# Reading a minibinder interface on Legionella ats1

Target, the Legionella N-acetyltransferase ats1 (possibly one domain of it): MQKFVRAATVEDLDFIYSSLQEDLKEQGVLHRFSYSKEDFRKAIFCDNPLAFFLILIMNEQRAGFVNYTMDNRNFTVNFPSKNLYINDLYVKKSYRRMKGATLLMEKIKEIAIKNSCGRIEGFVLADNTVSLAFYQKYMRAKIISDGLHYMRLEVNPSSNAPT

Starting binder, 77 residues: GKVKSKFIDILNPDPDNPLARAIFDEDTDELSVYSGNEEVDLDAYFDKLLELRESDPDNAAVYSSLIGAIKLYAYFV

The two are predicted to dock like this:
Amino acid sequence: MQKFVRAATVEDLDFIYSSLQEDLKEQGVLHRFSYSKEDFRKAIFCDNPLAFFLILIMNEQRAGFVNYTMDNRNFTVNFPSKNLYINDLYVKKSYRRMKGATLLMEKIKEIAIKNSCGRIEGFVLADNTVSLAFYQKYMRAKIISDGLHYMRLEVNPSSNAPT
Amino acid sequence: GKVKSKFIDILNPDPDNPLARAIFDEDTDELSVYSGNEEVDLDAYFDKLLELRESDPDNAAVYSSLIGAIKLYAYFV
């Protein structure tokens, strides 16, 4: 079986756009997805992409993807090391149980090293104990947010916002 | 010999008809799902969770957590 991972190109747009919707539907949040394929293309396949995609290929078929960004969060204590953040990881149902995510993560680790990223991070819901145990075993990831809160202030929600 | 298992008790939100208990075996890296004493096919259980989330929305968060865990398992194993 041929299995490999490559960077996405604009020719992968249809696959990525449909597969993101499949993933969001499985997560039960497809209703929160409202931007067009053209909006997506402009955001991702441009000179300064908002995020990057890697495509999993199995037997010459697009089988999945990982979506990531890089940033300089916690600059004061992490310089000169950067952070690679995983937004989404998805493998199509018919290609599951074939260790596809391992190949995606191997490529992510390669990219992180090449870009001087000292860590790979992701967001896991706190009450998902099975996923947390799995990440800790297979990826040797650690929970770093114990005793911390992720704080958010929304900006420019409306020109007519009260107060 | 004996298989050491880390029991991950994911509560079924319908206590009068518990669908399943999920058990992750740390020695074999296998996720097993049981309804009572009978092992249930994992793909069938996944599809049932998708149905339950739609038909029993009061417990949607529990179903979504289980769906996410099964997806993660199936991506890597």
């Amino acid at each position: 079986m041929q299995k490999f991972v490559r960077a996405a190109t604009v020719e992968d747009l249809d696959f990525i756009y449909s597969s993101l919707q499949e993933d969001l539907k499985e997560q039960g949040v497809l209703h929160r997805f409202s931007y067009s394929k053209e909006d997506f293309r402009k955001a991702i396949f441009c000179d300064n992409p908002l995020a990057f995609f890697l495509i999993l290929i199995m037997n010459e078929q697009r089988a999945g993807f990982v979506n990531y960004t890089m940033d300089n969060r916690n600059f004061t204590v992490n310089f000169p090391s950067k952070n690679l953040y995983i937004n989404d990881l998805y493998v199509k149902k018919s290609y599951r149980r074939m260790k596809g995510a391992t190949l995606l993560m191997e490529k992510i680790k390669e990219i992180a090293i090449k870009n001087s990223c000292g860590r790979i991070e992701g967001f896991v819901l706190a009450d998902n104990t099975v996923s947390l145990a799995f990440y800790q075993k297979y990826m040797r990831a650690k929970i770093i947010s114990d005793g911390l809160h992720y704080m958010r202030l929304e900006v420019n929600p409306s020109s007519n916002a009260p107060t | 010999g004996k298989v050491k298992s880390k029991f991950i008790d994911i509560l079924n939100p319908d206590p009068d008809n518990p669908l399943a208990r999920a058990i992750f075996d740390e020695d074999t890296d296998e996720l097993s799902v049981y309804s009572g004493n009978e092992e249930v096919d994992l793909d069938a259980y996944f599809d049932k969770l998708l149905e339950l989330r739609e038909s029993d929305p009061d417990n949607a968060a529990v179903y979504s957590s289980l769906i996410g865990a099964i997806k993660l398992y199936a991506y890597f194993v």

The site combines a charged patch (target Asp23, Glu26, Lys93, Arg96 and Arg97) with a largely nonpolar surface (target Ala101, Met105, Phe134, Tyr138 and Met139). The binder lays its second helix across both, flanked by its first helix and strands. All structures and outcomes here are computer predictions, unconfirmed by experiment.

Each step makes several swaps in the incumbent, the best binder so far.

## Around binder position 71

Problem: What do L50F and K71Q, one in each helix, do to the starting design?

Solution: The variant underperforms badly in silico, with no reliable pose. Binder Lys71 forms salt bridges with target Asp23 and Glu26, which neutral glutamine cannot replace. Lost charge is a plausible cause, though position 50 changes too.

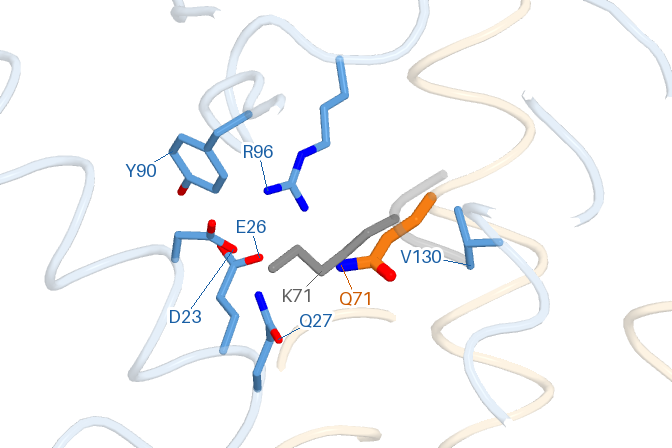
K71Q near target Asp23 and Glu26, with the old side chain gray, the new one orange and target residues blue. These views use one predicted model apiece and draw its polar contacts as dashes; the text goes by what most predictions agree on, which may be fewer bonds.

Problem: How do K71R, A74L and Y75Q fare in the second helix?

Solution: Together they outperform the start in silico, giving a new incumbent. Binder Arg71 keeps both salt bridges and adds a hydrogen bond to target Asp23's backbone, despite approaching the target's positive Arg96. Binder Leu74 retains alanine's contacts, while Gln75 trades some of tyrosine's packing for a hydrogen bond to target Val91's backbone. Any of the three may contribute.

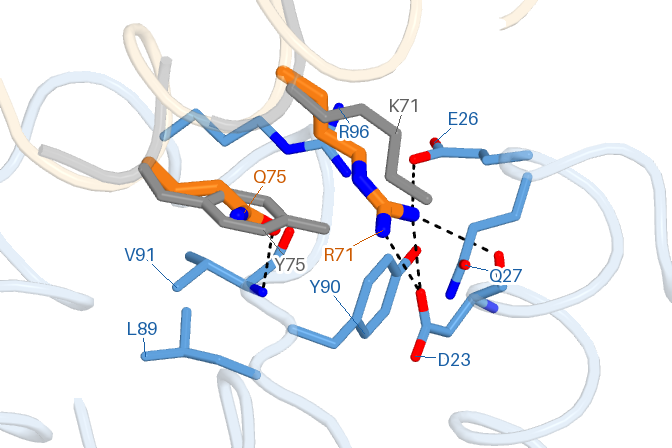
Y75Q and K71R among target Asp23, Glu26, Val91 and Arg96.

Problem: What follows from S5I, R53S and R71H?

Solution: In silico, this set underperforms by far and yields no dependable pose. Histidine is shorter than binder Arg71 and mostly uncharged, while serine probably cannot match Arg53's reach to the backbone of target Lys25 and Glu26. Either loss could matter.

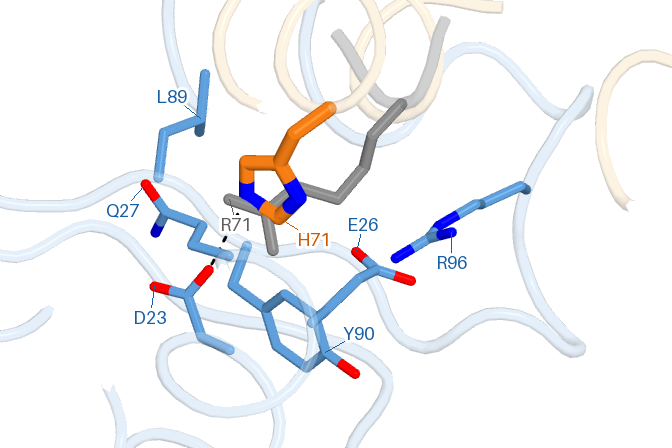
R71H beside target Asp23, Glu26 and Arg96.

## The strands and the flanks of the helices

Problem: Do K4E and A20I, both in strands, make a difference?

Solution: They outperform the incumbent in silico and are carried forward. Binder Glu4 only grazes target Thr129 and Val130, and Ile20 makes no lasting contact. The benefit may be indirect: binder Leu31 now packs against target Phe134, and binder Asp29 regains its salt bridge to target Lys137.

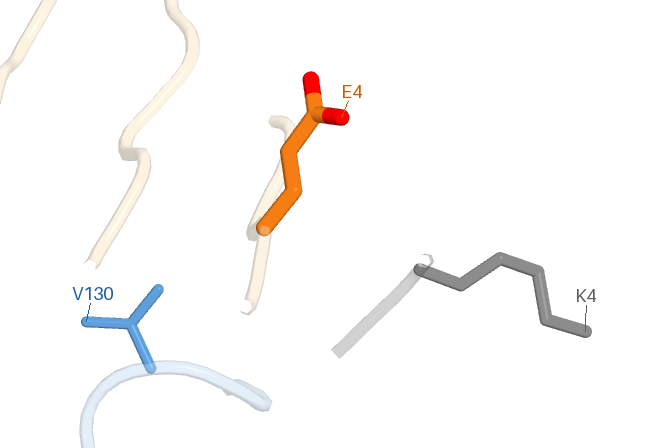
K4E near target Val130, with the old binder laid onto the new pose.

Problem: Where do D58E, G68E and Q75G lead?

Solution: The trio underperforms in silico. Binder Gly75 still makes backbone hydrogen bonds but has no side chain to engage target Val91 and Arg96, and glycine tends to loosen helices. Binder Glu68 also brings negative charge near target Glu26, so the cause is uncertain.

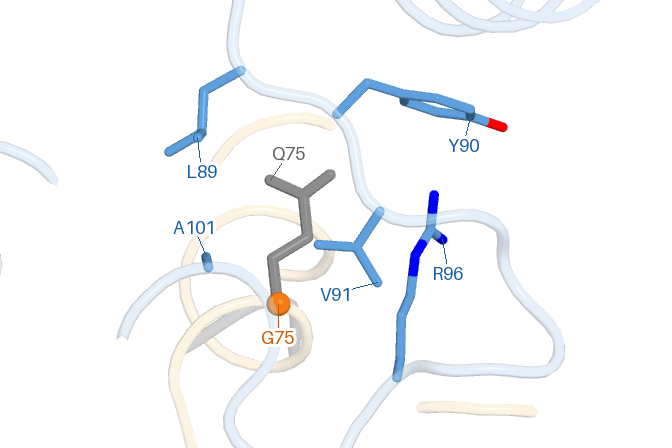
Q75G beside target Val91, Arg96 and Ala101.

Problem: What about D27T, L31H and L74A?

Solution: Here the design underperforms heavily in silico, and the pose shifts. Binder Ala74 preserves the contacts with target Arg96 and Arg97, but His31 loses leucine's packing on target Phe134, and binder Phe24 leaves that surface too. A more polar residue may unsettle this nonpolar patch.

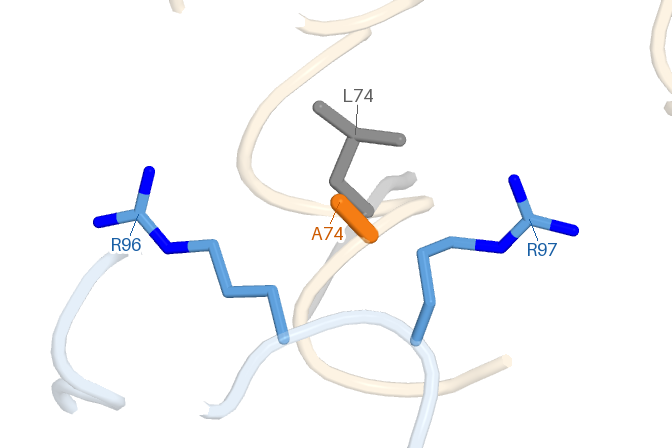
L74A against target Arg96 and Arg97.

Problem: How does the binder take E4Q and R53K?

Solution: It underperforms the incumbent in silico. Binder Lys53 hydrogen-bonds to target Gln27's backbone, whereas arginine reaches those of Lys25 and Glu26. Charge alone may not replace arginine's broad set of donors, although position 4 also changes, its light touch moving to target Ala133.

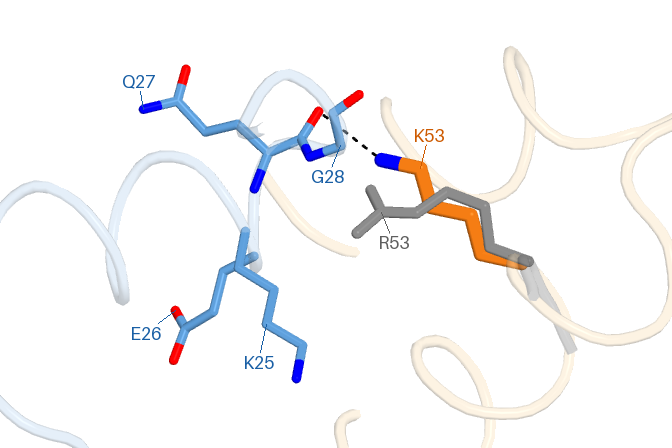
R53K near target Lys25, Glu26 and Gln27.

Problem: And D47Q together with R71Y?

Solution: The pair underperforms severely in silico, and no trustworthy pose emerges. Both swaps remove a charge: binder Asp47 pairs with target Lys93, and binder Arg71 with target Asp23 and Glu26. Losing both anchors probably costs the binder its orientation.

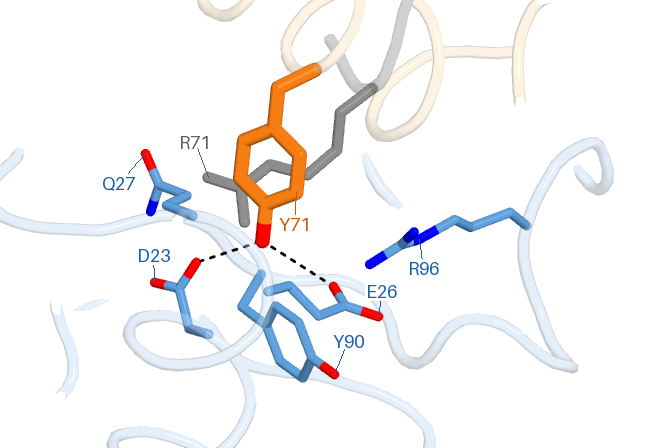
R71Y near target Asp23, Glu26 and Arg96.

## The aromatic surface and its borders

Problem: What comes of A22Q, F24A and Y73I?

Solution: This combination underperforms in silico, in an altered pose. Binder Phe24 covers target Phe134, Lys137 and Tyr138; alanine reaches none of them, and binder Gln22 only brushes the last two. Since binder Ile73 still meets target Phe134, the missing ring at 24 is the likelier cause.

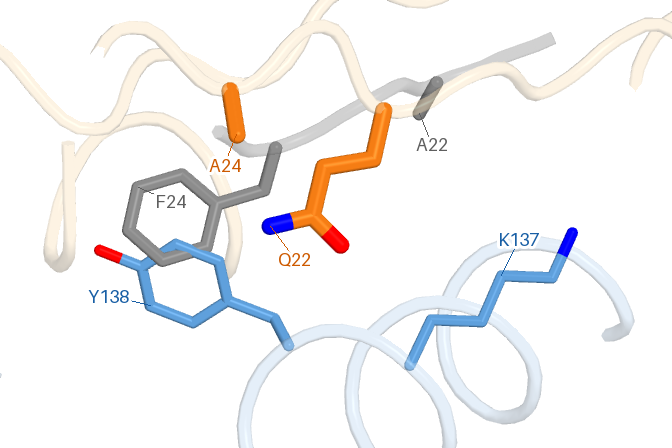
F24A and A22Q near target Lys137 and Tyr138, with the old binder laid onto the new pose.

Problem: How do S5Q, R71N and Q75L compare with the incumbent?

Solution: They underperform it by a wide margin in silico. Binder Asn71 has no salt bridges, Gln5 loses serine's hydrogen bonds to the backbone of target Thr129 and Val130, and Leu75 packs on target Val91 without glutamine's hydrogen bond. With polar links lost in three places, no single swap can be blamed.

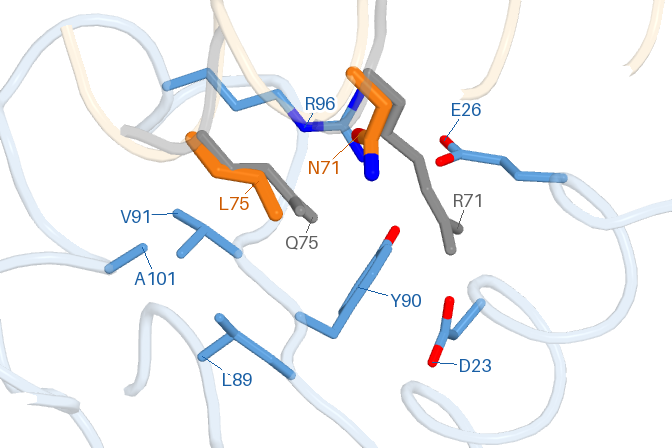
Q75L and R71N among target Asp23, Glu26, Val91 and Arg96.

Problem: What happens with F24N and F76S?

Solution: The design underperforms sharply in silico and sits differently. Binder Asn24 loses contact with the target. Binder Ser76 keeps a backbone hydrogen bond to target Thr102 and touches Phe134, but gives up packing on Ala101, Thr102, Met105, Tyr138 and Met139. Small polar side chains apparently cannot fill the space of these two rings.

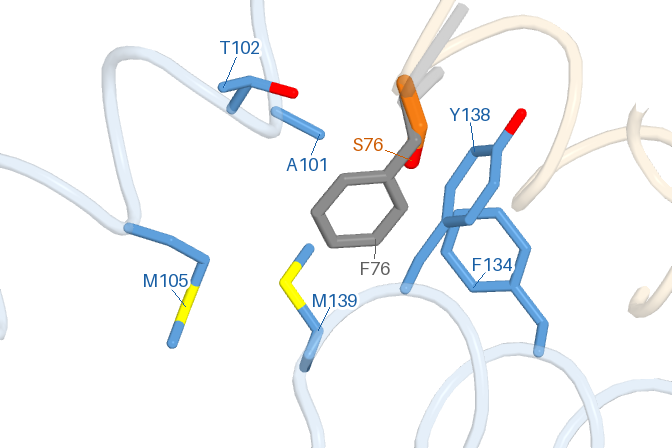
F76S among target Ala101, Thr102, Met105, Phe134, Tyr138 and Met139.

## The first helix and its neighbours

Problem: What is the effect of E4N, L31F and F46L?

Solution: In silico, the result underperforms. Binder Leu46 gives up phenylalanine's packing on target Glu26, binder Phe31 meets target Val130 instead of Phe134, and binder Asn4 has no steady partner. Both nonpolar swaps stay nonpolar, suggesting that shape matters too.

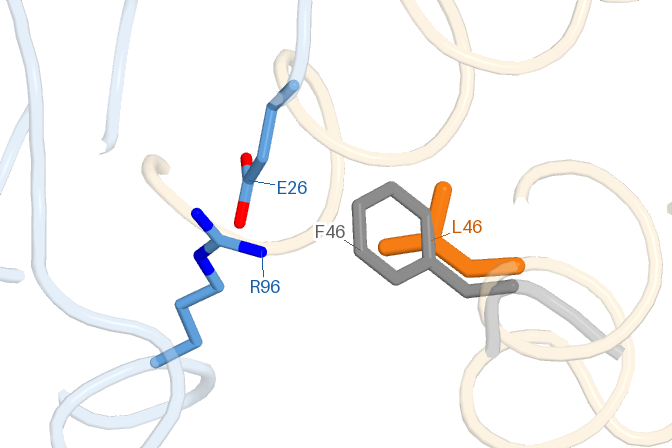
F46L near target Glu26 and Arg96.

Problem: How do L42A, F46Y and L50F work out?

Solution: They underperform in silico, even though binder Tyr46 hydrogen-bonds to target Glu26 and Arg96, and binder Phe50 packs on target Glu26. Lost contacts with target Lys137 and Phe134 may offset those gains. A pose survives with Phe50, hinting that K71Q drives the first step's outcome, though the backgrounds differ.

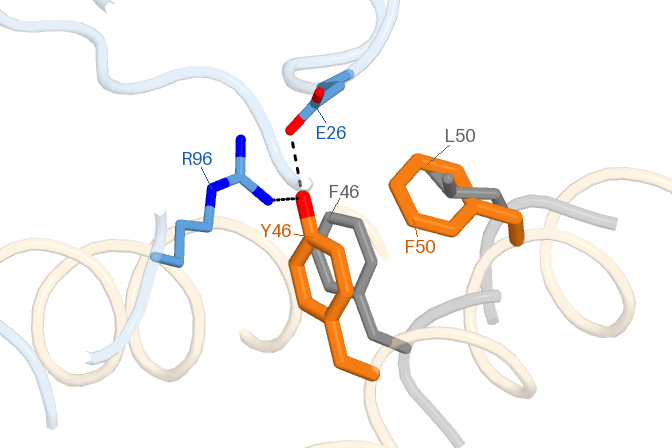
F46Y and L50F beside target Glu26 and Arg96.

Problem: What results from L31D, D47N and R53Q?

Solution: The variant underperforms drastically in silico, leaving no credible pose. Binder Asp31 puts charge where leucine meets target Phe134, Asn47 cannot form a salt bridge with target Lys93, and Gln53 lacks arginine's reach. Each could contribute.

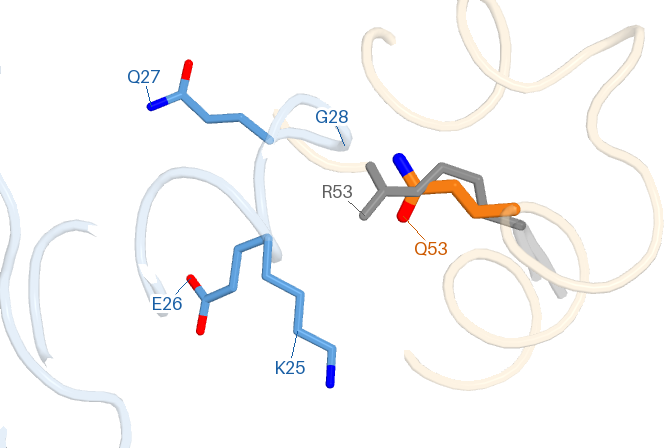
R53Q near target Lys25 and Glu26, with the variant laid onto the earlier design's pose.

## The termini, strands and loops

Problem: What do V3M, E4L and V77Y bring?

Solution: This set underperforms in silico. Binder Met3 loses valine's packing on target Thr129, Val130 and Ala133, and Leu4 makes no steady contact. Binder Tyr77 reaches target Tyr138 but gives up packing on Arg97 and a backbone hydrogen bond with Lys99. Compact valines may fit these edges better.

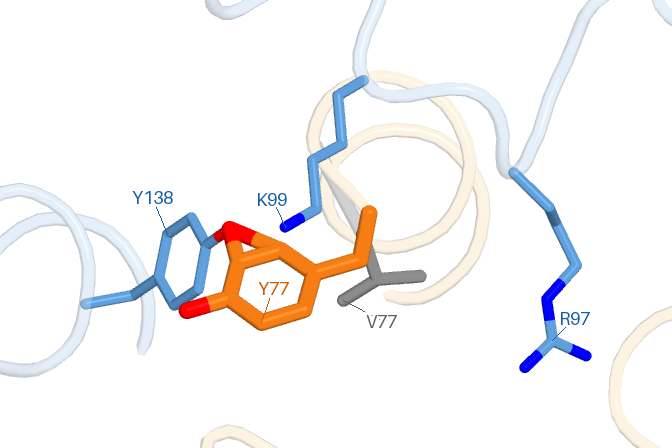
V77Y among target Arg97, Lys99 and Tyr138.

Problem: What do I8P, L11D and S32T change?

Solution: The design outperforms the incumbent in silico and replaces it. None of these positions holds a steady target contact before or after. Elsewhere, binder Leu72 gains packing on target Ser131, and binder Ser65 loses a hydrogen bond to target Asn128. The contacts do not explain the gain.

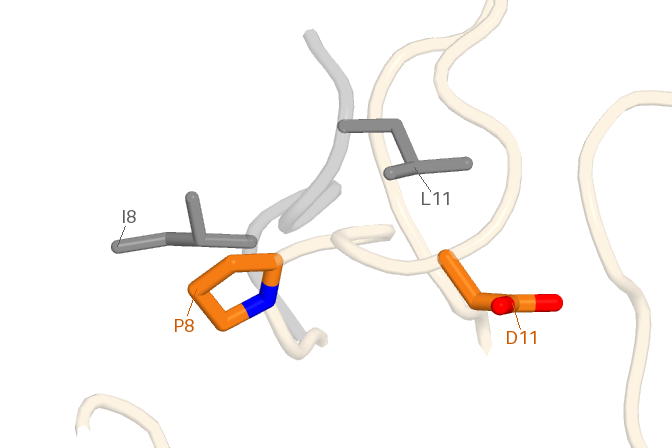
I8P and L11D, with no target residue close enough to be drawn.

## The whole interface

The best design carries K4E, I8P, L11D, A20I, S32T, K71R, A74L and Y75Q. It far outperforms the start in silico, with a confidently predicted interface.

Its sequence: GKVESKFPDIDNPDPDNPLIRAIFDEDTDELTVYSGNEEVDLDAYFDKLLELRESDPDNAAVYSSLIGAIRLYLQFV

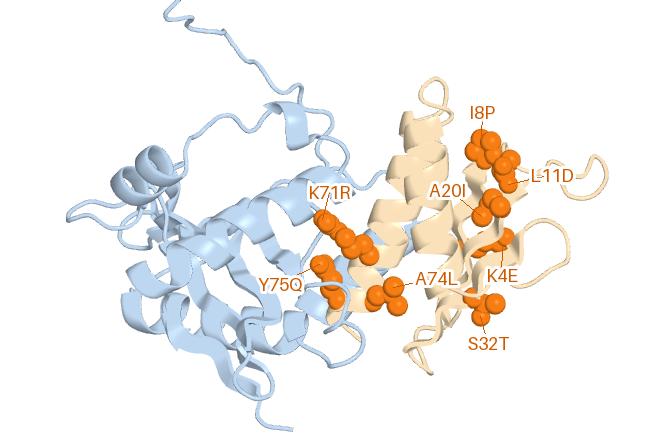
The final complex, target pale blue and binder pale orange, with side chains that differ from the start as orange spheres.

What does this target want? Since swaps always come in groups, each preference is an inference. The predictions favor a long, positive side chain at binder position 71, facing target Asp23 and Glu26. They also favor binder Asp47 opposite target Lys93, arginine at 53 for the backbone of target Lys25 and Glu26, and glutamine at 75 for that of target Val91.

On the nonpolar side, they favor phenylalanines at binder positions 24 and 76, covering the target from Phe134 to Met139 and around Met105, with leucine at 31 against target Phe134. Phenylalanine at 46 and valines at 3 and 77 suit the edges.

The predictions argue against neutralizing position 71, shrinking the rings at 24 and 76, making position 31 polar, or adding contacts on one side at the expense of those on the other.